The target was the transcriptional activator RfaH from Dissulfuribacter thermophilus.

Target sequence: MEMVKKWYAVRTKPRREFYAKDNLVRQGFETYLPVVKKLISHARKKQIEPRPFFAGYLFLHLSPEECNWTTINSTYGVLSAVRFGDVYPPVPDGLIAELKAREDSSGNIVLDPLKTVPFKPGDKVLVRKGEGLIEAIFTEMNSEDRAIVLIELLKRQIKVEVPIEYLETY

Starting binder sequence: MTKEERKLIGKLALNLLKAAITIYEEYAKDEEKRKKQNKEGAKEEFKQAAQLLFDLGDTSITEEEYEKIRKKFFELIK

Backbone model:
């Protein structure tokens, strides 16, 4: 009979998730570190960076009957495998599968394919306002899910921040 | 943070918080385990899992629902 592997959560040191993963992989552990690409503003510059989906966590797929928790817990970059008392609770396989099902070809989690921004600066767009649509000009994303648009009001253009989901192609 | 991102992170957080309650309910039934439990370590792990919910502005669980879980856990680990 094959030994049953389960998924377990491991806490890492802050900003050491990839470091911890690499060290665990070198020790022969099957690891999963879910990654999402984030739009980050840094010194007024915007760039896309890969980030751990769960800050401070990664996952190990292992058989608890055959693993050495002391080795895992002493790995560089690891704070500890999540434990309550003397029990390491498994993470549901369904959650891990759901995360992996959302990964693109590069291994990055895509949370809502329709949230990919189809607009370029200067594009005419429609903004949902109640039951109506208002014409606007797309300028930029201000955050992961909010955009800055220019709306004409009383013959003047004003900047308005709106949820990206309220924008439609013209 | 997207709604789907908050939902997925909330699933992990709730799984860990509920596991904590289940484990310490079993500890409450076993005098030897109650004597040897690492209370401070368990509190720390519970707080870390709970922080996932609150750093992300999770809307999947109300403040009232969270307080019920927190009160139950801290009573069990008392």

All structures and binding effects reported here were predicted by computation rather than measured.

## Trial 1: Positions 27 and 48

With Y27->E/Q48->R, the binder was predicted to grip the target less well than the starting design. Y27, in binder helix 1, had lain against target G85 and hydrogen-bonded to D86, including its backbone; glutamate kept none of these contacts. R48, in helix 3, placed a positive charge beside target R11. Either substitution could have been responsible.

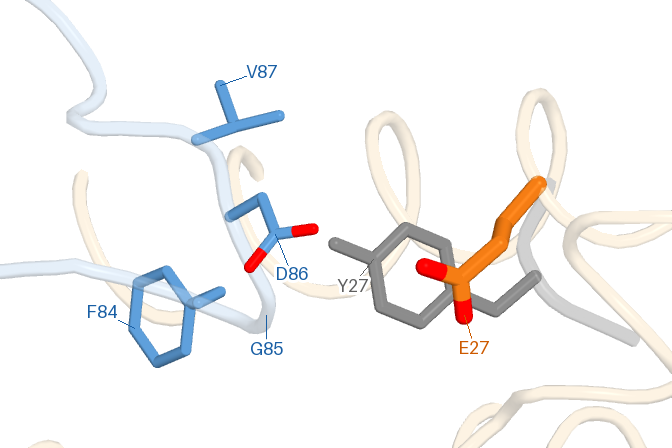
Y27->E beside target F84, G85, D86 and V87, with the old side chain gray, the new one orange and target residues blue. These views use one predicted model apiece and draw its polar contacts as dashes; some don't hold up in repeat predictions, and the text doesn't count them.

## Trial 2: Position 16

L16->V weakened predicted binding. The helix 1 leucine had only grazed target Y57, V82 and F84, whereas valine rested against the latter two, so the contacts did not explain the decline.

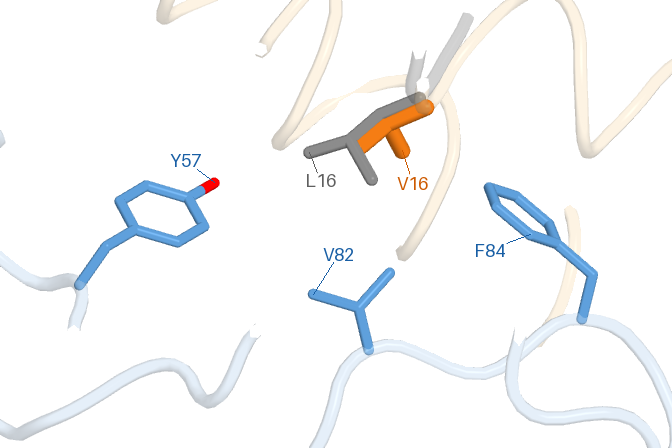
L16->V with target Y57, V82 and F84.

## Trial 3: Positions 1, 12 and 20

M1->Y/L12->E/A20->I severely hurt predicted binding, leaving no reliable model of the complex. Binder M1 had been peripheral and A20 had touched target F84, while L12 had sat among target F54, F59, V91 and L95. Burying a charge in that hydrophobic pocket was the most plausible cause, though it was not tested alone.

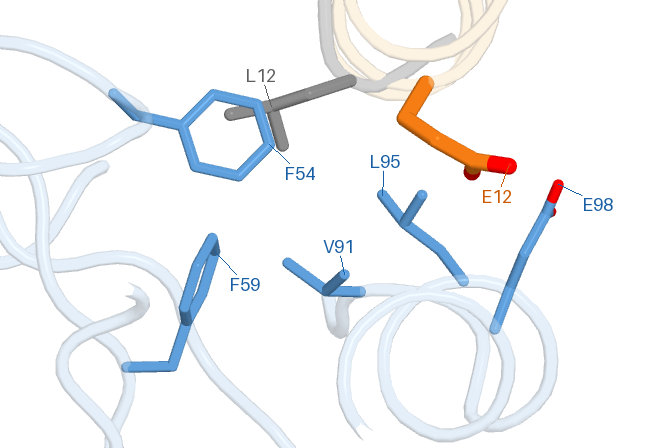
L12->E, overlaid on the earlier pose, with target F54, F59, V91, L95 and E98.

## Trial 4: Position 5

E5->M likely made the binder tighter, and the variant became the incumbent. Methionine kept the helix 1 contacts with target F53 and L111, giving up a salt bridge to K38 but removing a negative charge near E144. That relief may have outweighed the lost bridge. Binder Q37 also gained a hydrogen bond to the target D86 backbone.

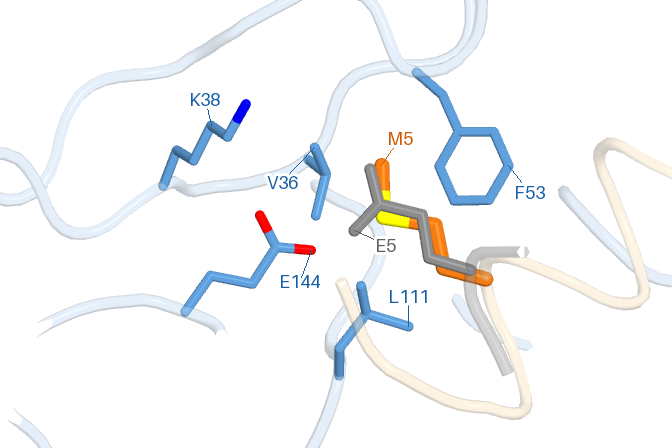
E5->M with target V36, K38, F53, L111 and E144.

## Trial 5: Positions 7, 27 and 48

With K7->N/Y27->I/Q48->R, the modelled grip was weaker than the incumbent's. Binder position 7 made no lasting contact before or after. Isoleucine could not replace the tyrosine's hydrogen bonds to target D86, and R48 again approached target R11, so the two suspects from trial 1 remained unseparated.

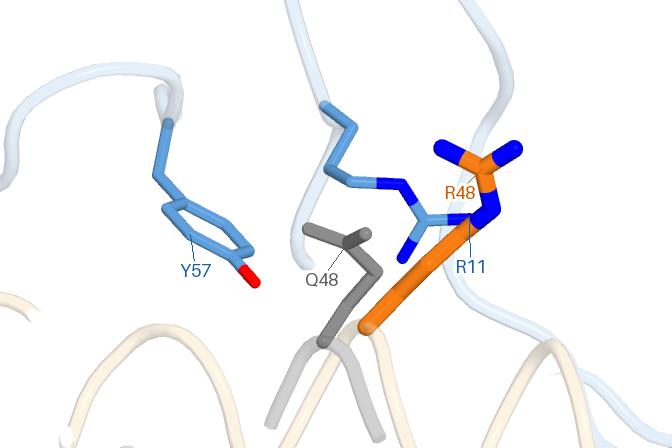
Q48->R with target R11 and Y57.

## Trial 6: Positions 46 and 48

F46->A/Q48->E made predicted binding much worse, and no dependable pose emerged. Binder F46 had scarcely reached target F84, and glutamate at 48 should have complemented target R11, so the earlier contacts offered little explanation. The phenylalanine may have supported the binder's own fold.

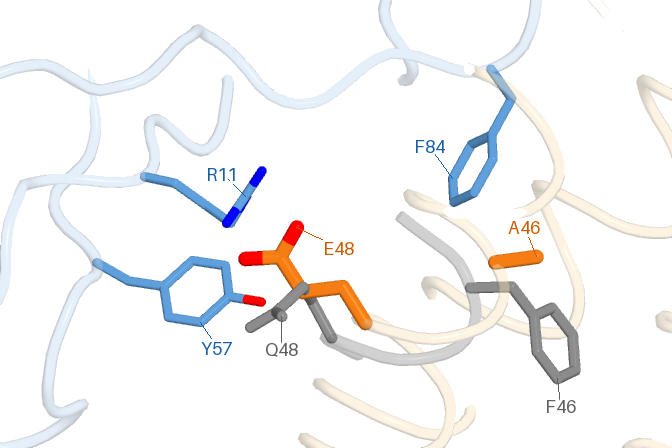
F46->A/Q48->E, overlaid on the earlier pose, with target R11, Y57 and F84.

## Trial 7: Positions 5, 12 and 19

M5->E/L12->F/A19->S helped predicted binding, and all three substitutions were carried forward. The restored E5 recovered its salt bridge to target K38, along with its proximity to E144. F12 kept target F54, F59 and L95, lost V91 and reached A9 and Y57, while S19 touched target P89 as alanine had. The aromatic ring plausibly filled the pocket better, but its contribution was not isolated.

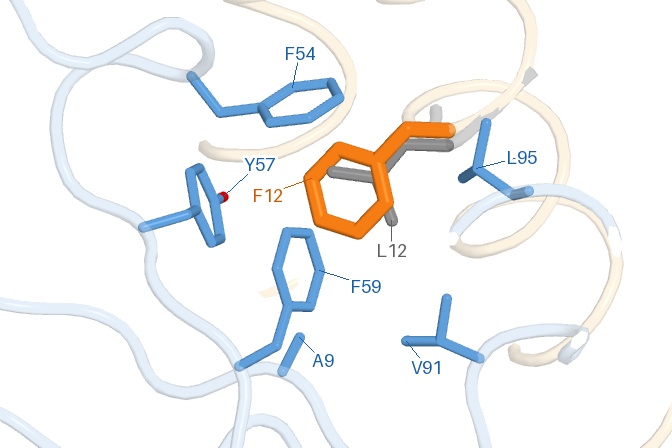
L12->F with target A9, F54, Y57, F59, V91 and L95.

## Trial 8: Position 15

N15->S likely made the binder looser than the new incumbent. Both helix 1 side chains touched target P92, although the smaller serine may have covered it less fully. Farther away, binder Q37 and A42 lost their contacts with the target's F84–D86 loop.

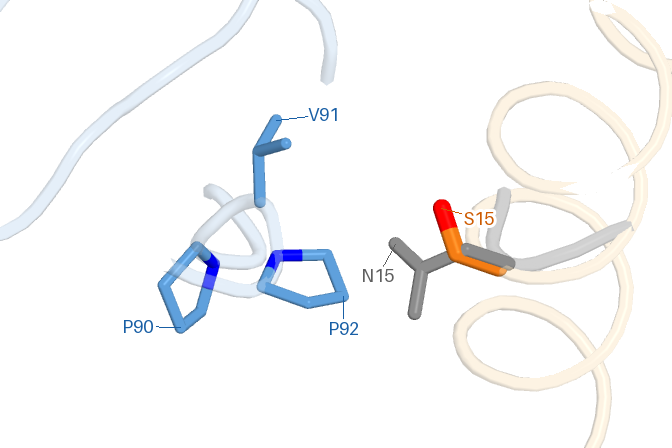
N15->S with target P90, V91 and P92.

## Trial 9: Positions 5, 27 and 42

With E5->D/Y27->I/A42->M, the predicted grip was far weaker and the pose shifted. The shorter D5 left target K38, F53 and L111 and paired with R102, which binder E4 relinquished. I27 lost the hold on target G85 and D86, and M42, in helix 3, lost alanine's contact with F84. Several anchors thus gave way together.

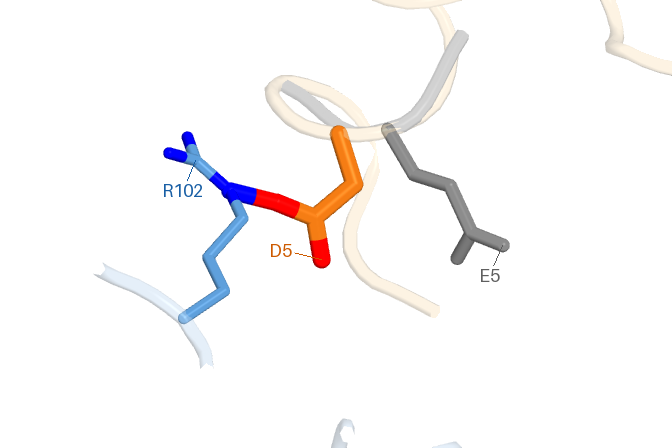
E5->D beside target R102, with the old binder overlaid on the new pose.

## Trial 10: Position 49

A49->Y reduced predicted binding. The helix 3 alanine had just brushed target Y57, whereas tyrosine met R11, Y57, V82 and F84. However, binder Q37 and A42 again let go of the target loop, suggesting that the added bulk traded one set of contacts for another.

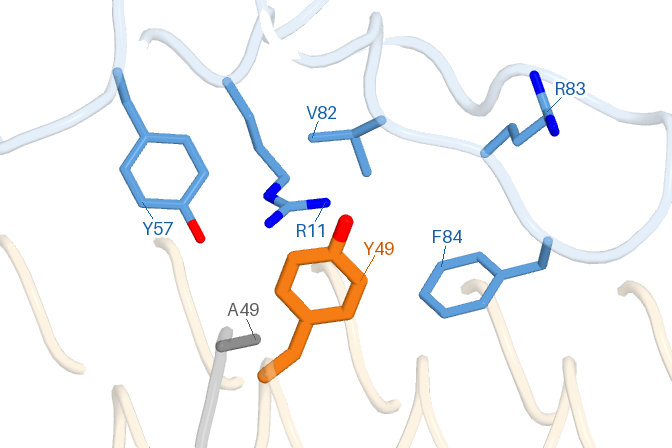
A49->Y with target R11, Y57, V82, R83 and F84.

## Trial 11: Positions 12, 46 and 48

F12->G/F46->L/Q48->L greatly hurt predicted binding, and the binder could not be placed with confidence. Glycine would have emptied the target pocket around F54 and F59 and probably destabilized helix 1. The accompanying helix 3 substitutions, near target F84 and R11, may also have contributed.

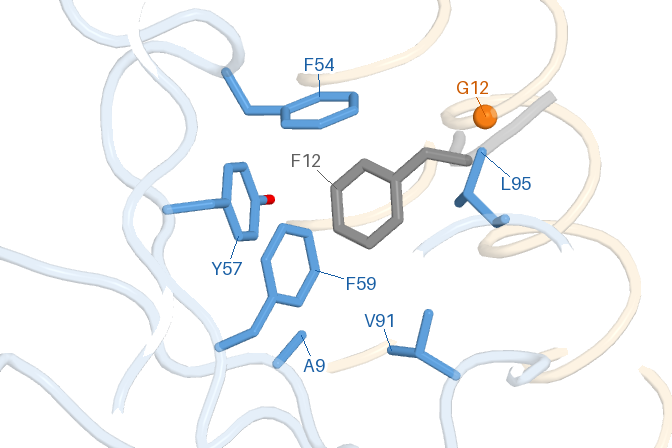
F12->G, overlaid on the earlier pose, with target A9, F54, Y57, F59, V91 and L95.

## Trial 12: Positions 15, 27 and 45

N15->M/Y27->V/E45->S likely made the binder much looser. M15 added target V91 to its P92 contact, but V27 lost G85 and D86. In helix 3, S45 exchanged the salt bridge to target R11 for a hydrogen bond to the R83 backbone. Losing two polar anchors probably outweighed the extra packing.

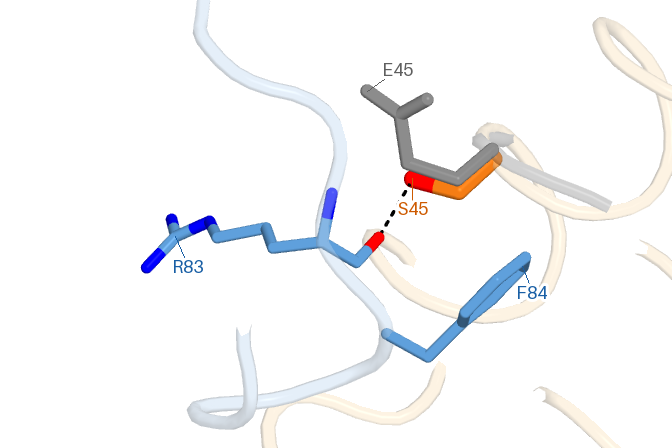
E45->S beside target R83 and F84, with the old binder overlaid on the new pose.

## Trial 13: Position 45

With E45->D, the binder was expected to grip less well. Aspartate preserved the charge but lost target R11 and V82, instead hydrogen-bonding to the G85 backbone, while binder Q37 and A42 lost their loop contacts. Being one carbon shorter, it apparently lacked glutamate's reach.

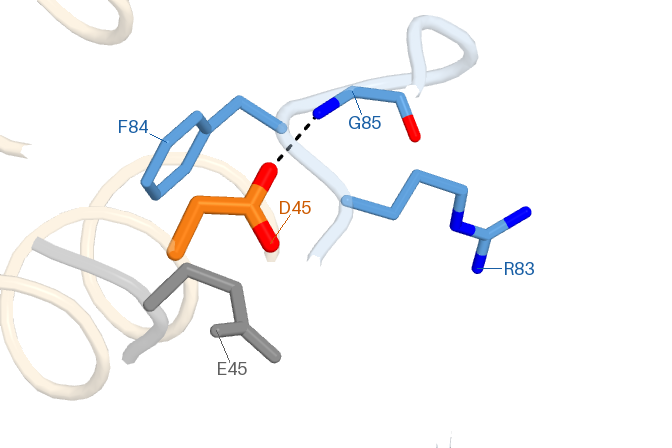
E45->D beside target R83, F84 and G85, with the old binder overlaid on the new pose.

## Trial 14: Positions 49 and 76

A49->Y/L76->A lowered predicted binding. Y49 lay against target Y57 and F84, and binder Q37 and A42 disengaged as in trial 10. Position 76, in helix 4, had no persistent target contact with either side chain, so the tyrosine could have accounted for the result.

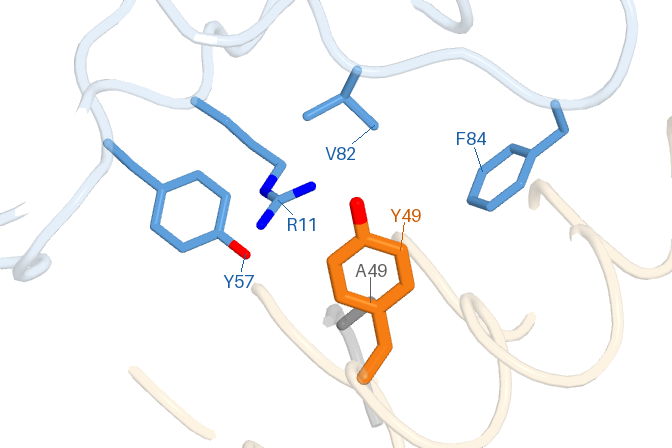
A49->Y with target R11, Y57, V82 and F84.

## Trial 15: Positions 38 and 56

N38->D/L56->A helped predicted binding, and this variant became the incumbent. Neither binder position, 38 in a loop or 56 in helix 3, made steady contact with the target before or after. The contacts did not explain the gain, which may have arisen indirectly through the binder's conformation or charge.

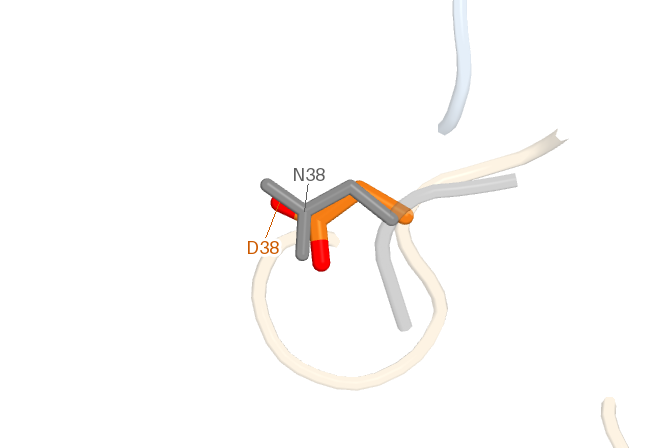
N38->D, with no target residue close enough to be drawn.

## Trial 16: Position 52

L52->M likely left the binder neither tighter nor looser, and the incumbent was retained. Both helix 3 side chains rested on target Y57, consistent with an exchange between hydrophobic residues of similar size.

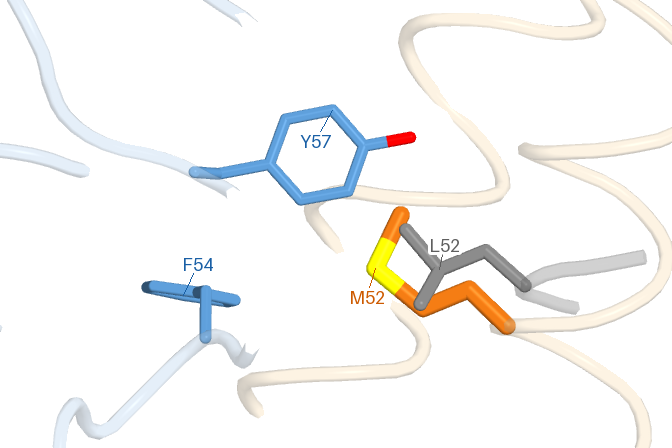
L52->M with target F54 and Y57.

## Trial 17: Positions 15, 48 and 49

With N15->S/Q48->R/A49->Y, the predicted grip was about the same, and the incumbent stood. S15 still touched target P92, R48 approached R11, and Y49 gained Y57, V82 and F84, while binder E45 lost its salt bridge and A42 its F84 contact. The new packing may have offset those losses. N15->S and A49->Y had each been unfavorable alone in an earlier incumbent, so their effects appeared to depend on context.

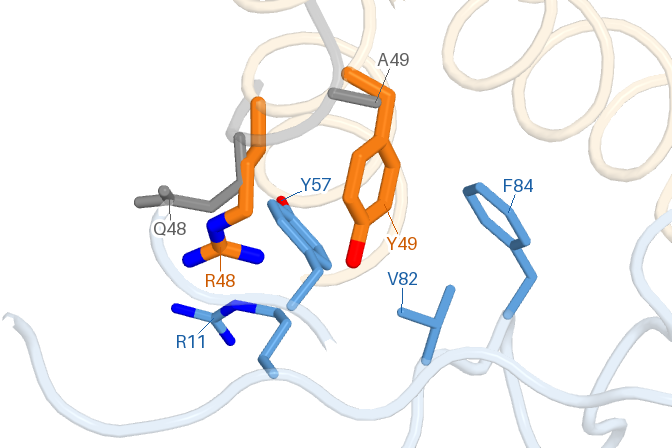
Q48->R/A49->Y with target R11, Y57, V82 and F84.

## The final design and the target's preferences

The best design was that of trial 15. It carried L12->F/A19->S/N38->D/L56->A, had a confidently modelled interface, and was predicted to bind far better than the starting design.

Final binder sequence: MTKEERKLIGKFALNLLKSAITIYEEYAKDEEKRKKQDKEGAKEEFKQAAQLLFDAGDTSITEEEYEKIRKKFFELIK

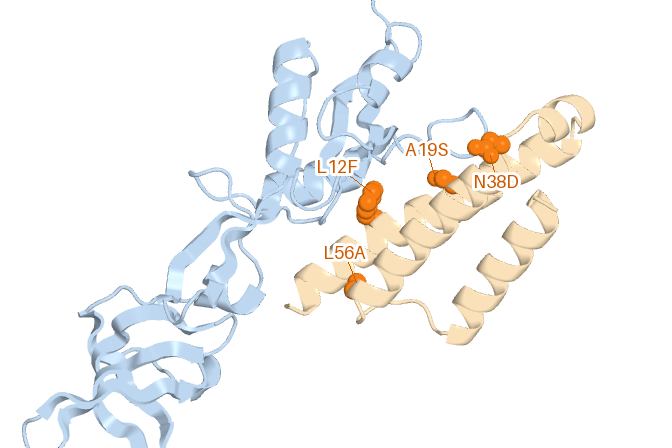
The final complex, with the target pale blue, the binder pale orange and side chains that differ from the start shown as orange spheres.

The predictions favored a large hydrophobic residue at binder position 12, phenylalanine in the best design, in the pocket lined by target F54, Y57, F59 and L95. Around it, binder L8 and I9 covered target F53, and A20, I23, Y24 and A42 surrounded F84. Leucine was preferred to valine at 16 and, in a direct comparison, asparagine to serine at 15. Position 52 accepted leucine or methionine, and position 5 suited a long side chain, either glutamate or methionine.

Among polar contacts, the predictions favored tyrosine at binder position 27 for target D86 and glutamate at 45 for target R11, with binder E4 and K11 pairing with target R102 and E98. They argued against shortening E45 and, though only in combined substitutions, against replacing Y27 or F46 or placing a charge or glycine at 12. Added bulk at 49 brought no net predicted gain, and designs generally fared worse when binder Q37 and A42 lost their hold on the target's F84–D86 loop.